Mutational analysis of a nanobody designed against a DUF4177 protein

The target is a DUF4177 domain-containing protein from Paracoccaceae. Its site spans several strands, a helix and adjoining loops, and mixes aromatic and aliphatic side chains with charged ones.

Target sequence: MTSTSRLFSPALLIALLLASPAGAECFADYKAKQESPYRLHYGVMKIDSDPCTMSDSVSATVSGRLQAAGWQLLSVQSVFDESGLESRKQDAGGYFLRF

Starting nanobody (VHH) sequence: DVQLVESGGGLVQAGGSLRLSCAASGFTVSSYFMYWGRQAPGKGREWVSDIMSASGLTYYASSVKGRFTISRDNAKNTLYLQMNNLKPEDTALYYCVKFKQPNSGGILVWGQGTQVTVSS

Predicted starting complex, target first:
Amino acid sequence: MTSTSRLFSPALLIALLLASPAGAECFADYKAKQESPYRLHYGVMKIDSDPCTMSDSVSATVSGRLQAAGWQLLSVQSVFDESGLESRKQDAGGYFLRF
Amino acid sequence: DVQLVESGGGLVQAGGSLRLSCAASGFTVSSYFMYWGRQAPGKGREWVSDIMSASGLTYYASSVKGRFTISRDNAKNTLYLQMNNLKPEDTALYYCVKFKQPNSGGILVWGQGTQVTVSS
């Protein structure tokens, strides 16, 4: 009997599951503008942030993606997990997870 | 015809409170992004606070957070700004703005504003 292989196999599988990346996703909502003509939008963006909290690096990420799309970041409004998506979806409209 | 009429401004001592109102007509306040802006003498326009259309989430400029509260009364079709612990730096013309988020950018509609003067 090789009890070592059975005991190690289940524990190894458990350890691999525990080592998997956390499934929690991180998001930011924001306001952005354009000049000439002046335009404003509210949007939601998926970000890579762990922990999922407000930071200068979140602001820089959001700003960089907006700039690539021709928008200037006005402010990051909040940072939140998946539970904040549904309540913001209607307001974000076409800017929901667009960039 | 779309109109925004601000009221409730006046002269107040530092530390005092005022409540501004923005009476809207020609549209439903809860269907738009609504915000308060202000312009101090010799300064540019400053965003103060807004309320999201669907979520009702509220956001504030850091200079007013914890002192000002935005709200709306859908039955009266009116936007409010409760201003507490007023400071001389809050002296400005306050105006409300409506905004709708289309794919190509929104039309901003501005009220005429109501003057708030905070004396030391």
């Amino acid at each position: 009997m090789t009890s070592t292989s059975r005991l190690f196999s289940p524990a190894l599988l458990i350890a691999l599951l525990l080592a998997s990346p956390a499934g929690a996703e991180c998001f930011a909502d924001y306001k952005a503008k354009q000049e000439s003509p002046y335009r404003l939008h509210y949007g939601v963006m998926k970000i890579d942030s762990d922990p999922c909290t407000m930071s200068d690096s979140v602001s820089a990420t959001v700003s960089g993606r907006l700039q690539a799309a021709g928008w200037q970041l006005l402010s990051v409004q909040s940072v939140f997990d998946e539970s904040g998506l549904e309540s913001r979806k209607q307001d974000a409209g076409g800017y929901f997870l667009r960039f | 015809d779309v109109q925004l009429v601000e009221s409730g401004g006046g002269l107040v001592q530092a530390g005092g409170s005022l409540r501004l109102s923005c009476a809207a007509s020609g549209f439903t306040v809860s269907s738009y992004f609504m915000y308060w802006g202000r312009q101090a003498p010799g300064k540019g326009r400053e965003w103060v606070s807004d309320i999201m259309s669907a979520s009702g989430l509220t956001y504030y400029a850091s200079s007013v957070k914890g002192r000002f509260t935005i709200s709306r009364d859908n039955a009266k079709n009116t936007l409010y700004l409760q201003m507490n612990n007023l400071k001389p730096e809050d002296t400005a013309l306050y105006y409300c703005v409506k905004f709708k988020q289309p794919n190509s950018g929104g039309i901003l509609v501005w009220g005429q504003g109501t003057q708030v003067t905070v004396s030391s």

All structures, and all gains, losses and ties in affinity, are computed rather than measured. Numbering is sequential along each chain and follows no antibody scheme. Every mutation is in the binder, and each mutant is compared with the parent sequence, the best design so far, which is replaced only when predicted affinity is higher.

The CDR2 mutant p.Tyr59Ala has lower predicted affinity. The parent tyrosine hydrogen-bonds to target Asp29 and rests against target Gln77. Alanine has neither the hydroxyl nor the ring for these roles, which probably explains the loss, although the mutant cannot be placed reliably on the target.

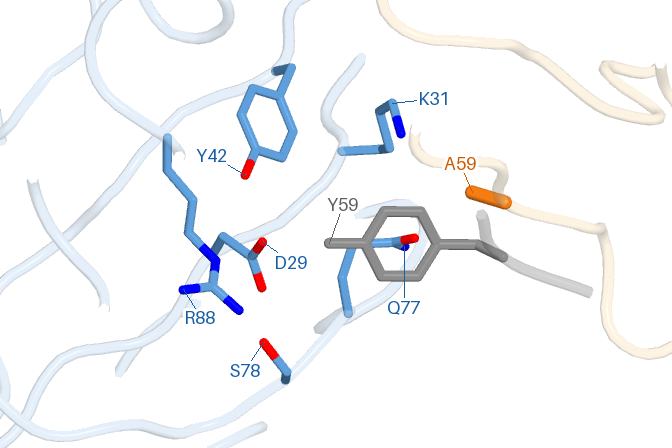
Binder p.Tyr59Ala near target Asp29 and Gln77, with the old side chain gray, the new one orange and target residues blue. In every panel, a dashed line is a polar contact in that particular model; some don't hold up in repeat predictions, and the text doesn't count them.

Predicted affinity is much lower for p.Met52Glu, also in CDR2. Methionine lies against target Tyr42, whereas the mutant has no dependable binding geometry. A carboxylate may be costly to bury beside this ring and the nearby acidic target Asp91.

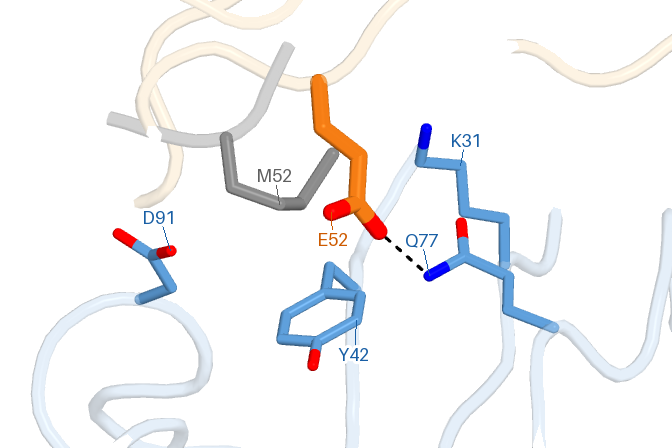
Binder p.Met52Glu near target Tyr42 and Asp91.

In CDR1, p.Phe33His leaves predicted affinity about the same. Phenylalanine contacts target Tyr42 and Asp91; histidine gives up the former but hydrogen-bonds to the backbone of the latter. The binder shifts, bringing its Tyr35 onto target Leu40 while losing contacts from Leu57 to target Arg88 and from Gln101 to target His41 and the Tyr42 backbone. Gains and losses appear to cancel.

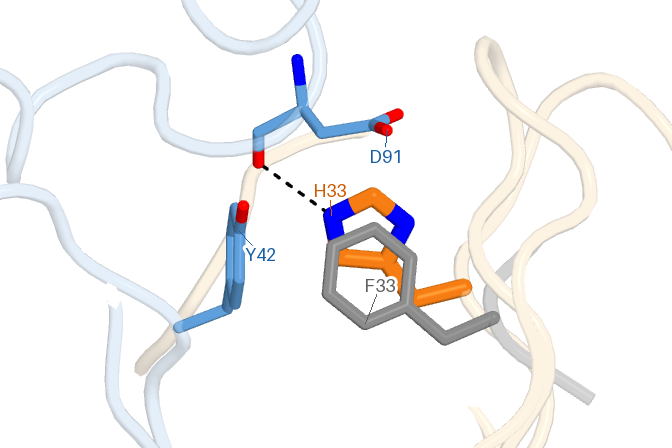
Binder p.Phe33His beside target Tyr42 and Asp91.

With p.Gln101Phe in CDR3, predicted affinity is lower. Glutamine touches target His41, Tyr42 and Tyr95 and hydrogen-bonds to the target backbone at Tyr42, Asp91 and Ala92. Phenylalanine lacks the polar group for such bonds and finds no lasting contact. Binder Tyr35 gains target Leu40, but binder Leu57 and Asn103 lose target Arg88 and Tyr95, respectively.

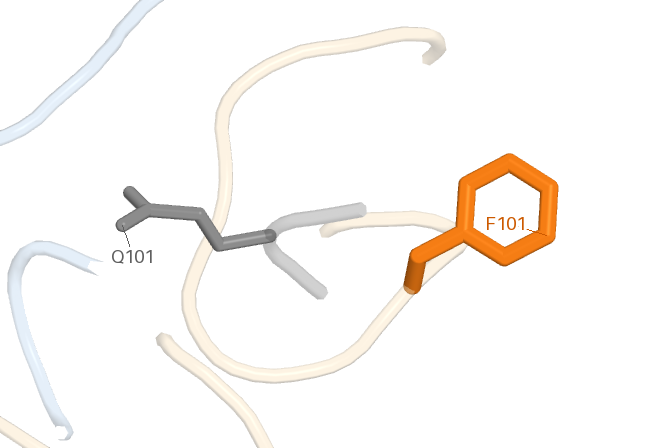
Binder p.Gln101Phe, with the parent overlaid on the mutant pose.

The CDR2 mutation p.Ser55Arg lowers predicted affinity. Serine hydrogen-bonds to target Asp91 through both backbone and hydroxyl. Arginine could in principle pair with aspartate, but it may be too long for this close arrangement; the mutant's placement is uncertain.

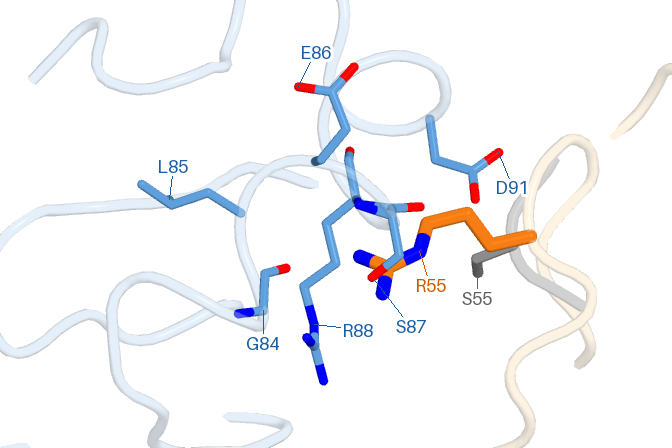
Binder p.Ser55Arg overlaid on the parent pose, near target Arg88 and Asp91.

Little changes in predicted affinity with p.Asn103Arg in CDR3. The backbone hydrogen bond to target Tyr95 persists, another forms to target Arg98, and binder Tyr35 meets target Leu40. Because this position binds through its main chain, side-chain identity may matter little.

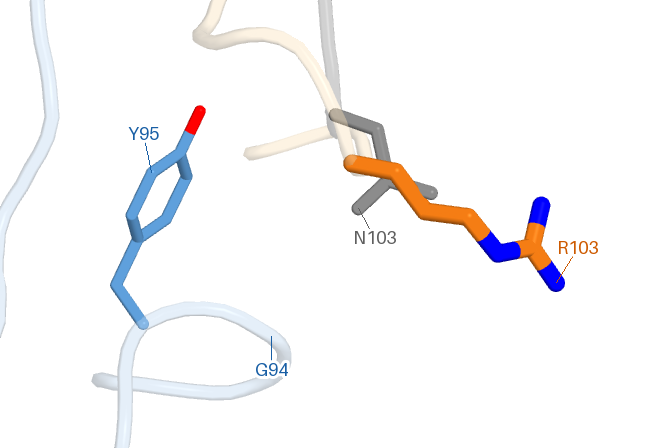
Binder p.Asn103Arg beside target Gly94 and Tyr95.

The CDR1 and CDR2 mutant p.Phe33Leu + p.Ser53Lys + p.Ala54Tyr roughly matches the parent sequence in predicted affinity. Leucine loses the phenylalanine's packing, while positions 53 and 54 keep their backbone bonds to target Asp91, and the new tyrosine lies against target Gln90 and Asp91. Binder Tyr35 and Trp47 gain target Leu40 and Lys31, respectively, and binder Asn103 loses target Tyr95. The individual effects cannot be separated.

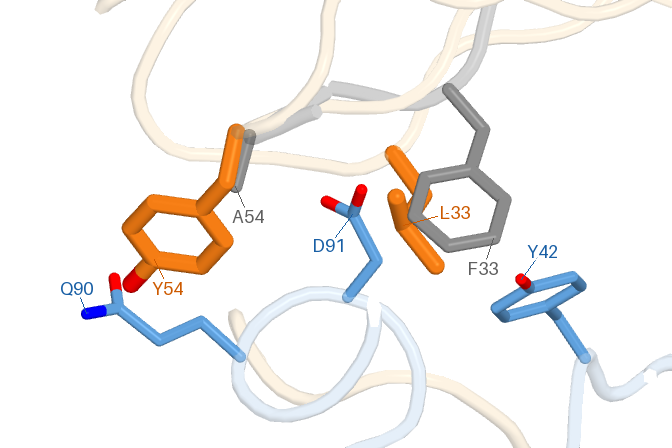
Binder p.Ala54Tyr and p.Phe33Leu near target Tyr42, Gln90 and Asp91.

For p.Asp50Pro + p.Ala54Gly + p.Phe99Ile, spanning CDR2 and CDR3, predicted affinity is much lower. In the parent, Asp50 forms a salt bridge with target Lys31, Ala54 contacts target Gln90 and Asp91, and Phe99 covers target Leu40. No reliable complex emerges for the mutant. Loss of the charge pair is a plausible cause, but so are altered backbone flexibility and poorer packing.

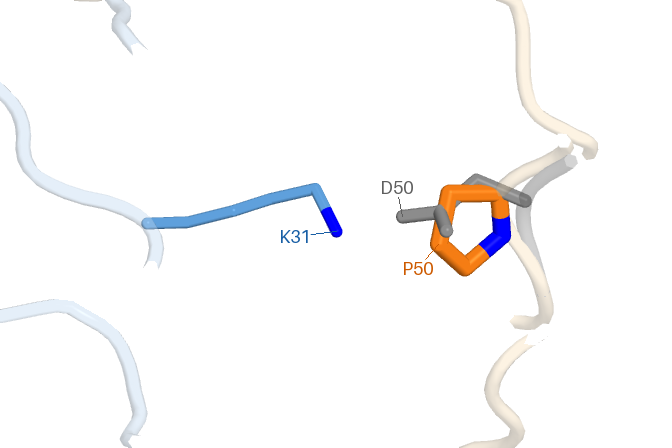
Binder p.Asp50Pro overlaid on the parent pose, beside target Lys31.

Combining p.Phe33Tyr + p.Ser53Asp + p.Phe99Leu, one in each CDR, gives lower predicted affinity. The original residues contact target Tyr42, Asp91 and Leu40, and their replacements cannot be positioned with confidence. The added acid might repel target Asp91, though either ring change could also contribute.

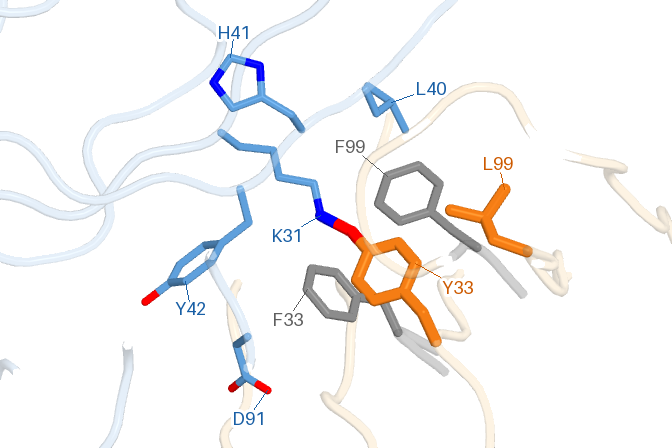
Binder p.Phe33Tyr and p.Phe99Leu near target Leu40, Tyr42 and Asp91.

Predicted affinity is lower with p.Gln101Arg. The modelled complex is too uncertain to show what becomes of glutamine's bonds to the target backbone. As with phenylalanine, a larger side chain may fit poorly near target Tyr42 and Ala92.

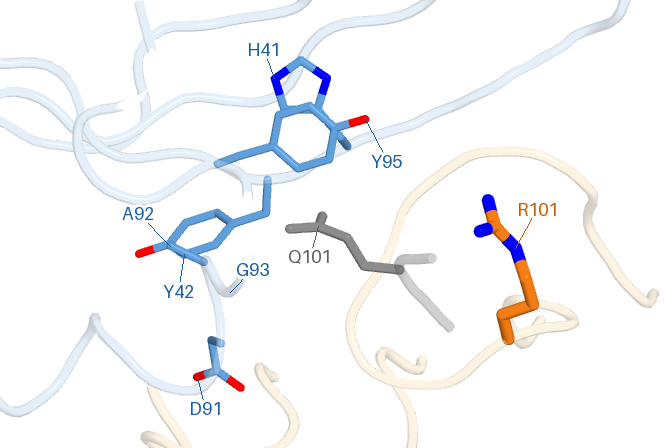
Binder p.Gln101Arg overlaid on the parent pose, near target Tyr42, Asp91 and Tyr95.

At the same position, p.Gln101Asp leaves predicted affinity essentially unchanged. Aspartate holds no stable contact, and the binder moves. Its Tyr35, Arg45 and Trp47 reach target Leu40, Tyr38 and Lys31, respectively, while its Ala54 loses target Gln90 and both Ala54 and Ser55 lose backbone bonds to target Asp91. The glutamine contacts thus seem replaceable when others compensate.

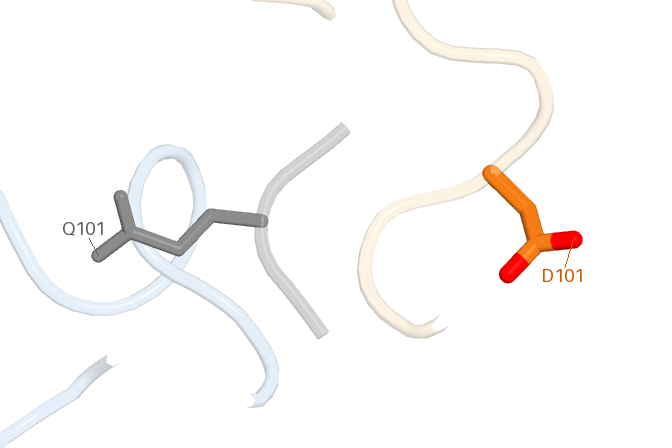
Binder p.Gln101Asp, with the parent overlaid on the mutant pose.

The CDR2 mutant p.Ala54Leu shows lower predicted affinity. Alanine sits against target Gln90 and bonds through its backbone to target Asp91; the leucine's contacts are unresolved. Bulk alone is an inadequate explanation, since tyrosine is tolerated here alongside other mutations.

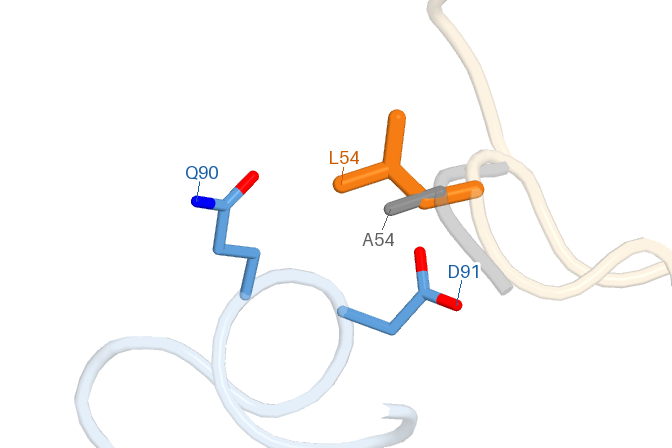
Binder p.Ala54Leu beside target Gln90 and Asp91.

With p.Met52Leu, predicted affinity is higher. Leucine retains the contact with target Tyr42 and adds packing against target Asp91. Taken with the glutamate result, this suggests that a compact, branched hydrophobic side chain suits the space. The mutant becomes the parent sequence.

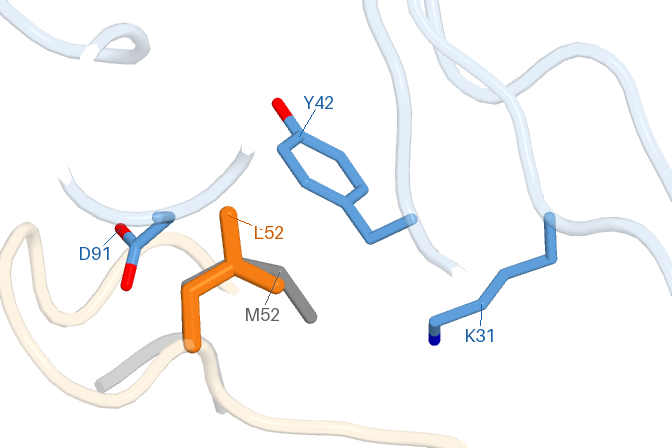
Binder p.Met52Leu near target Lys31, Tyr42 and Asp91.

The CDR1 and CDR3 mutant p.Tyr35Asp + p.Phe99His + p.Ile107Trp has higher predicted affinity. Position 35 exchanges packing on target Leu40 for a salt bridge with target Lys31. Histidine keeps the contact with target Leu40, and tryptophan, like isoleucine, only grazes target Arg39. Binder Trp47 and Asp50 close against target Lys31, and Trp47 also reaches target Leu74. Binder Leu57 loses target Arg88, and binder Gln101 loses target His41 and its bond to the Tyr42 backbone. Better enclosure of the lysine may explain the gain, but no mutation is tested alone. All three are carried forward.

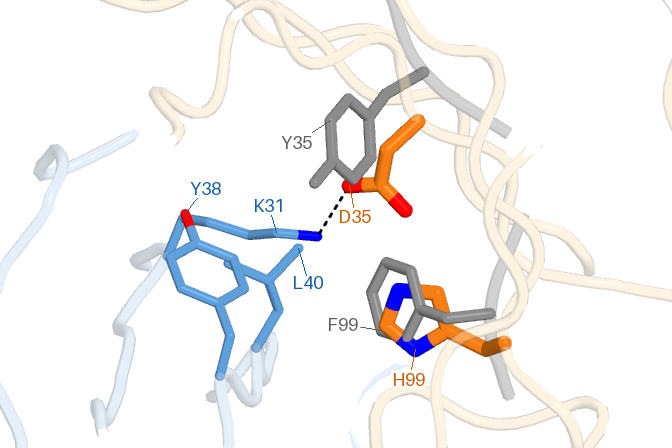
Binder p.Phe99His and p.Tyr35Asp near target Lys31, Tyr38 and Leu40.

Predicted affinity is far lower for p.Asp35Tyr + p.Ser104Thr + p.Gly106Pro. The restored tyrosine returns to target Leu40 at the expense of the salt bridge, and binder Asp50 stops packing against target Lys31. In CDR3, Ser104 hydrogen-bonds with the target backbone at Tyr42 and Asp91, whereas threonine merely brushes target residues 38 to 40. Proline loses glycine's slight touch on target Arg39 and may constrain the loop. Either the lost charge pair or a disturbed CDR3 could be responsible.

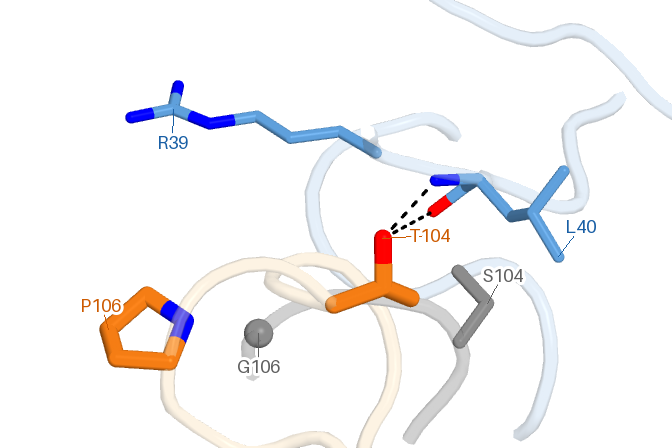
Binder p.Ser104Thr and p.Gly106Pro near target Arg39 and Leu40, with the parent overlaid on the mutant pose.

The CDR1 mutation p.Phe33Asn makes predicted affinity much higher and enters the parent sequence. Ring packing against target Tyr42 and Asp91 gives way to a hydrogen bond with the Asp91 backbone, and binder Trp47 gains a backbone bond to target Tyr38. A small amide may satisfy the target backbone while letting the binder settle more closely. Histidine makes a similar bond without benefit in the starting design, so size or the intervening mutations probably matter too.

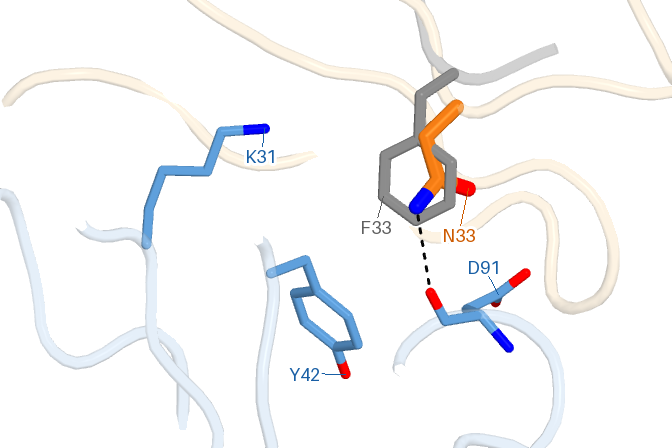
Binder p.Phe33Asn near target Lys31, Tyr42 and Asp91.

The mutant p.Asn103Gln is about level with the parent sequence in predicted affinity. Asparagine now rests on target Gln90, while the longer glutamine only skims target Gly94. As with arginine, this CDR3 side chain appears to contribute little.

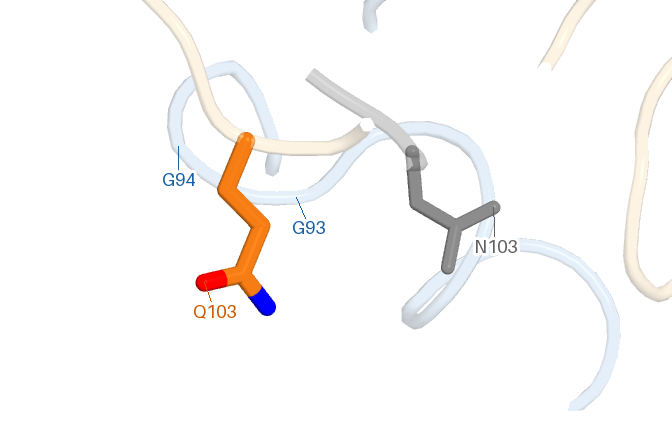
Binder p.Asn103Gln near target Gly93 and Gly94, with the parent overlaid on the mutant pose.

Further along CDR3, p.Leu108Gly yields much lower predicted affinity. Leucine lies across target Tyr38, Arg39 and Leu40, and glycine has no side chain to take its place. Binder Trp47 also loses its bond to target Tyr38 and its packing on Leu40, and binder Gly106 loses its backbone pairing with target Leu40. The leucine therefore seems to anchor neighbouring contacts as well as its own.

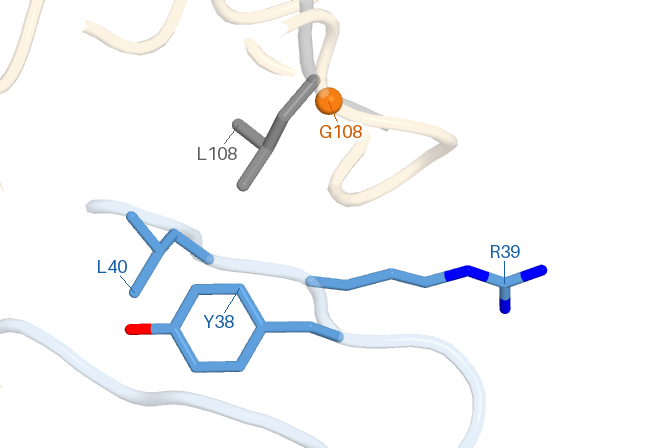
Binder p.Leu108Gly beside target Tyr38, Arg39 and Leu40.

Predicted affinity stays about the same with p.Trp107Tyr. Either ring packs against target Pro37 and Arg39, suggesting that the smaller aromatic is sufficient. A new hydrogen bond from binder Asn103 to the backbone of target Gln90 brings no evident benefit, and tryptophan is retained.

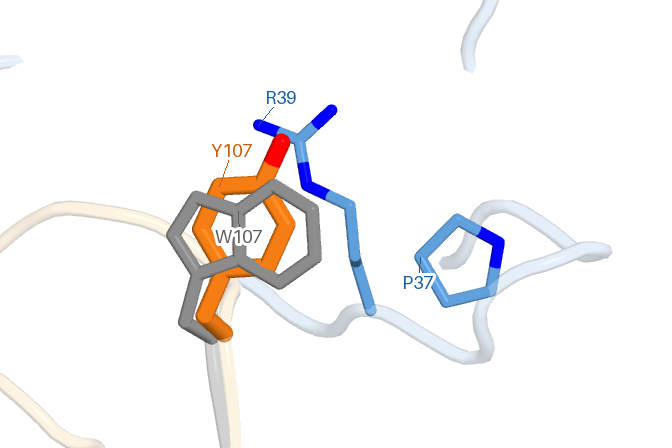
Binder p.Trp107Tyr beside target Pro37 and Arg39.

The best design is p.Phe33Asn + p.Tyr35Asp + p.Met52Leu + p.Phe99His + p.Ile107Trp. Its predicted affinity is much higher than that of the starting nanobody, and its interface is modelled with confidence.

Final sequence: DVQLVESGGGLVQAGGSLRLSCAASGFTVSSYNMDWGRQAPGKGREWVSDILSASGLTYYASSVKGRFTISRDNAKNTLYLQMNNLKPEDTALYYCVKHKQPNSGGWLVWGQGTQVTVSS

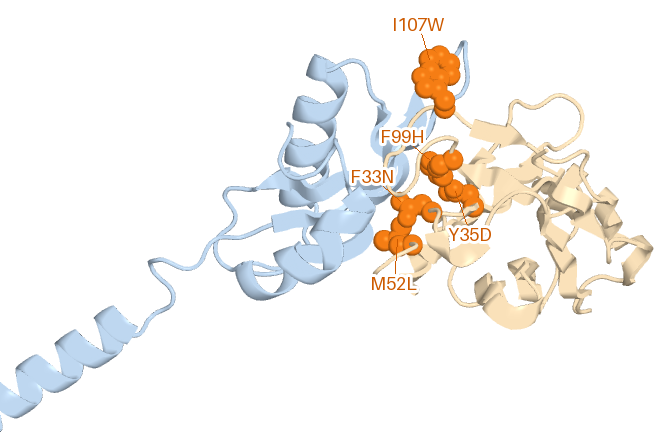
The whole final complex, with the target pale blue, the binder pale orange and side chains that differ from the start as orange spheres.

The predictions favor a binder that engages three neighbouring parts of this target. Around target Asp91 and Tyr42, they favor a small polar amide at binder position 33, hydrophobic leucine at 52, and a CDR2 backbone at 53 to 55 that hydrogen-bonds to the aspartate, helped by the Ser55 hydroxyl. Around target Lys31, they favor acids at binder positions 35 and 50, although both are tested only in combination, with framework Trp47 packed alongside and binder Tyr59 reaching target Asp29 and Gln77. Along target Pro37 to Leu40, they favor hydrophobic leucine at binder position 108 and accept either tryptophan or tyrosine at 107. Binder His99 and the Gly106 backbone meet target Leu40 there, while framework Arg45 and Trp110 lie against target Tyr38.

Binder position 103 tolerates the polar replacements tried. The predictions argue against glutamate at binder position 52, leucine at 54, arginine at 55, phenylalanine or arginine at 101, and cutting back the side chains at 59 or 108.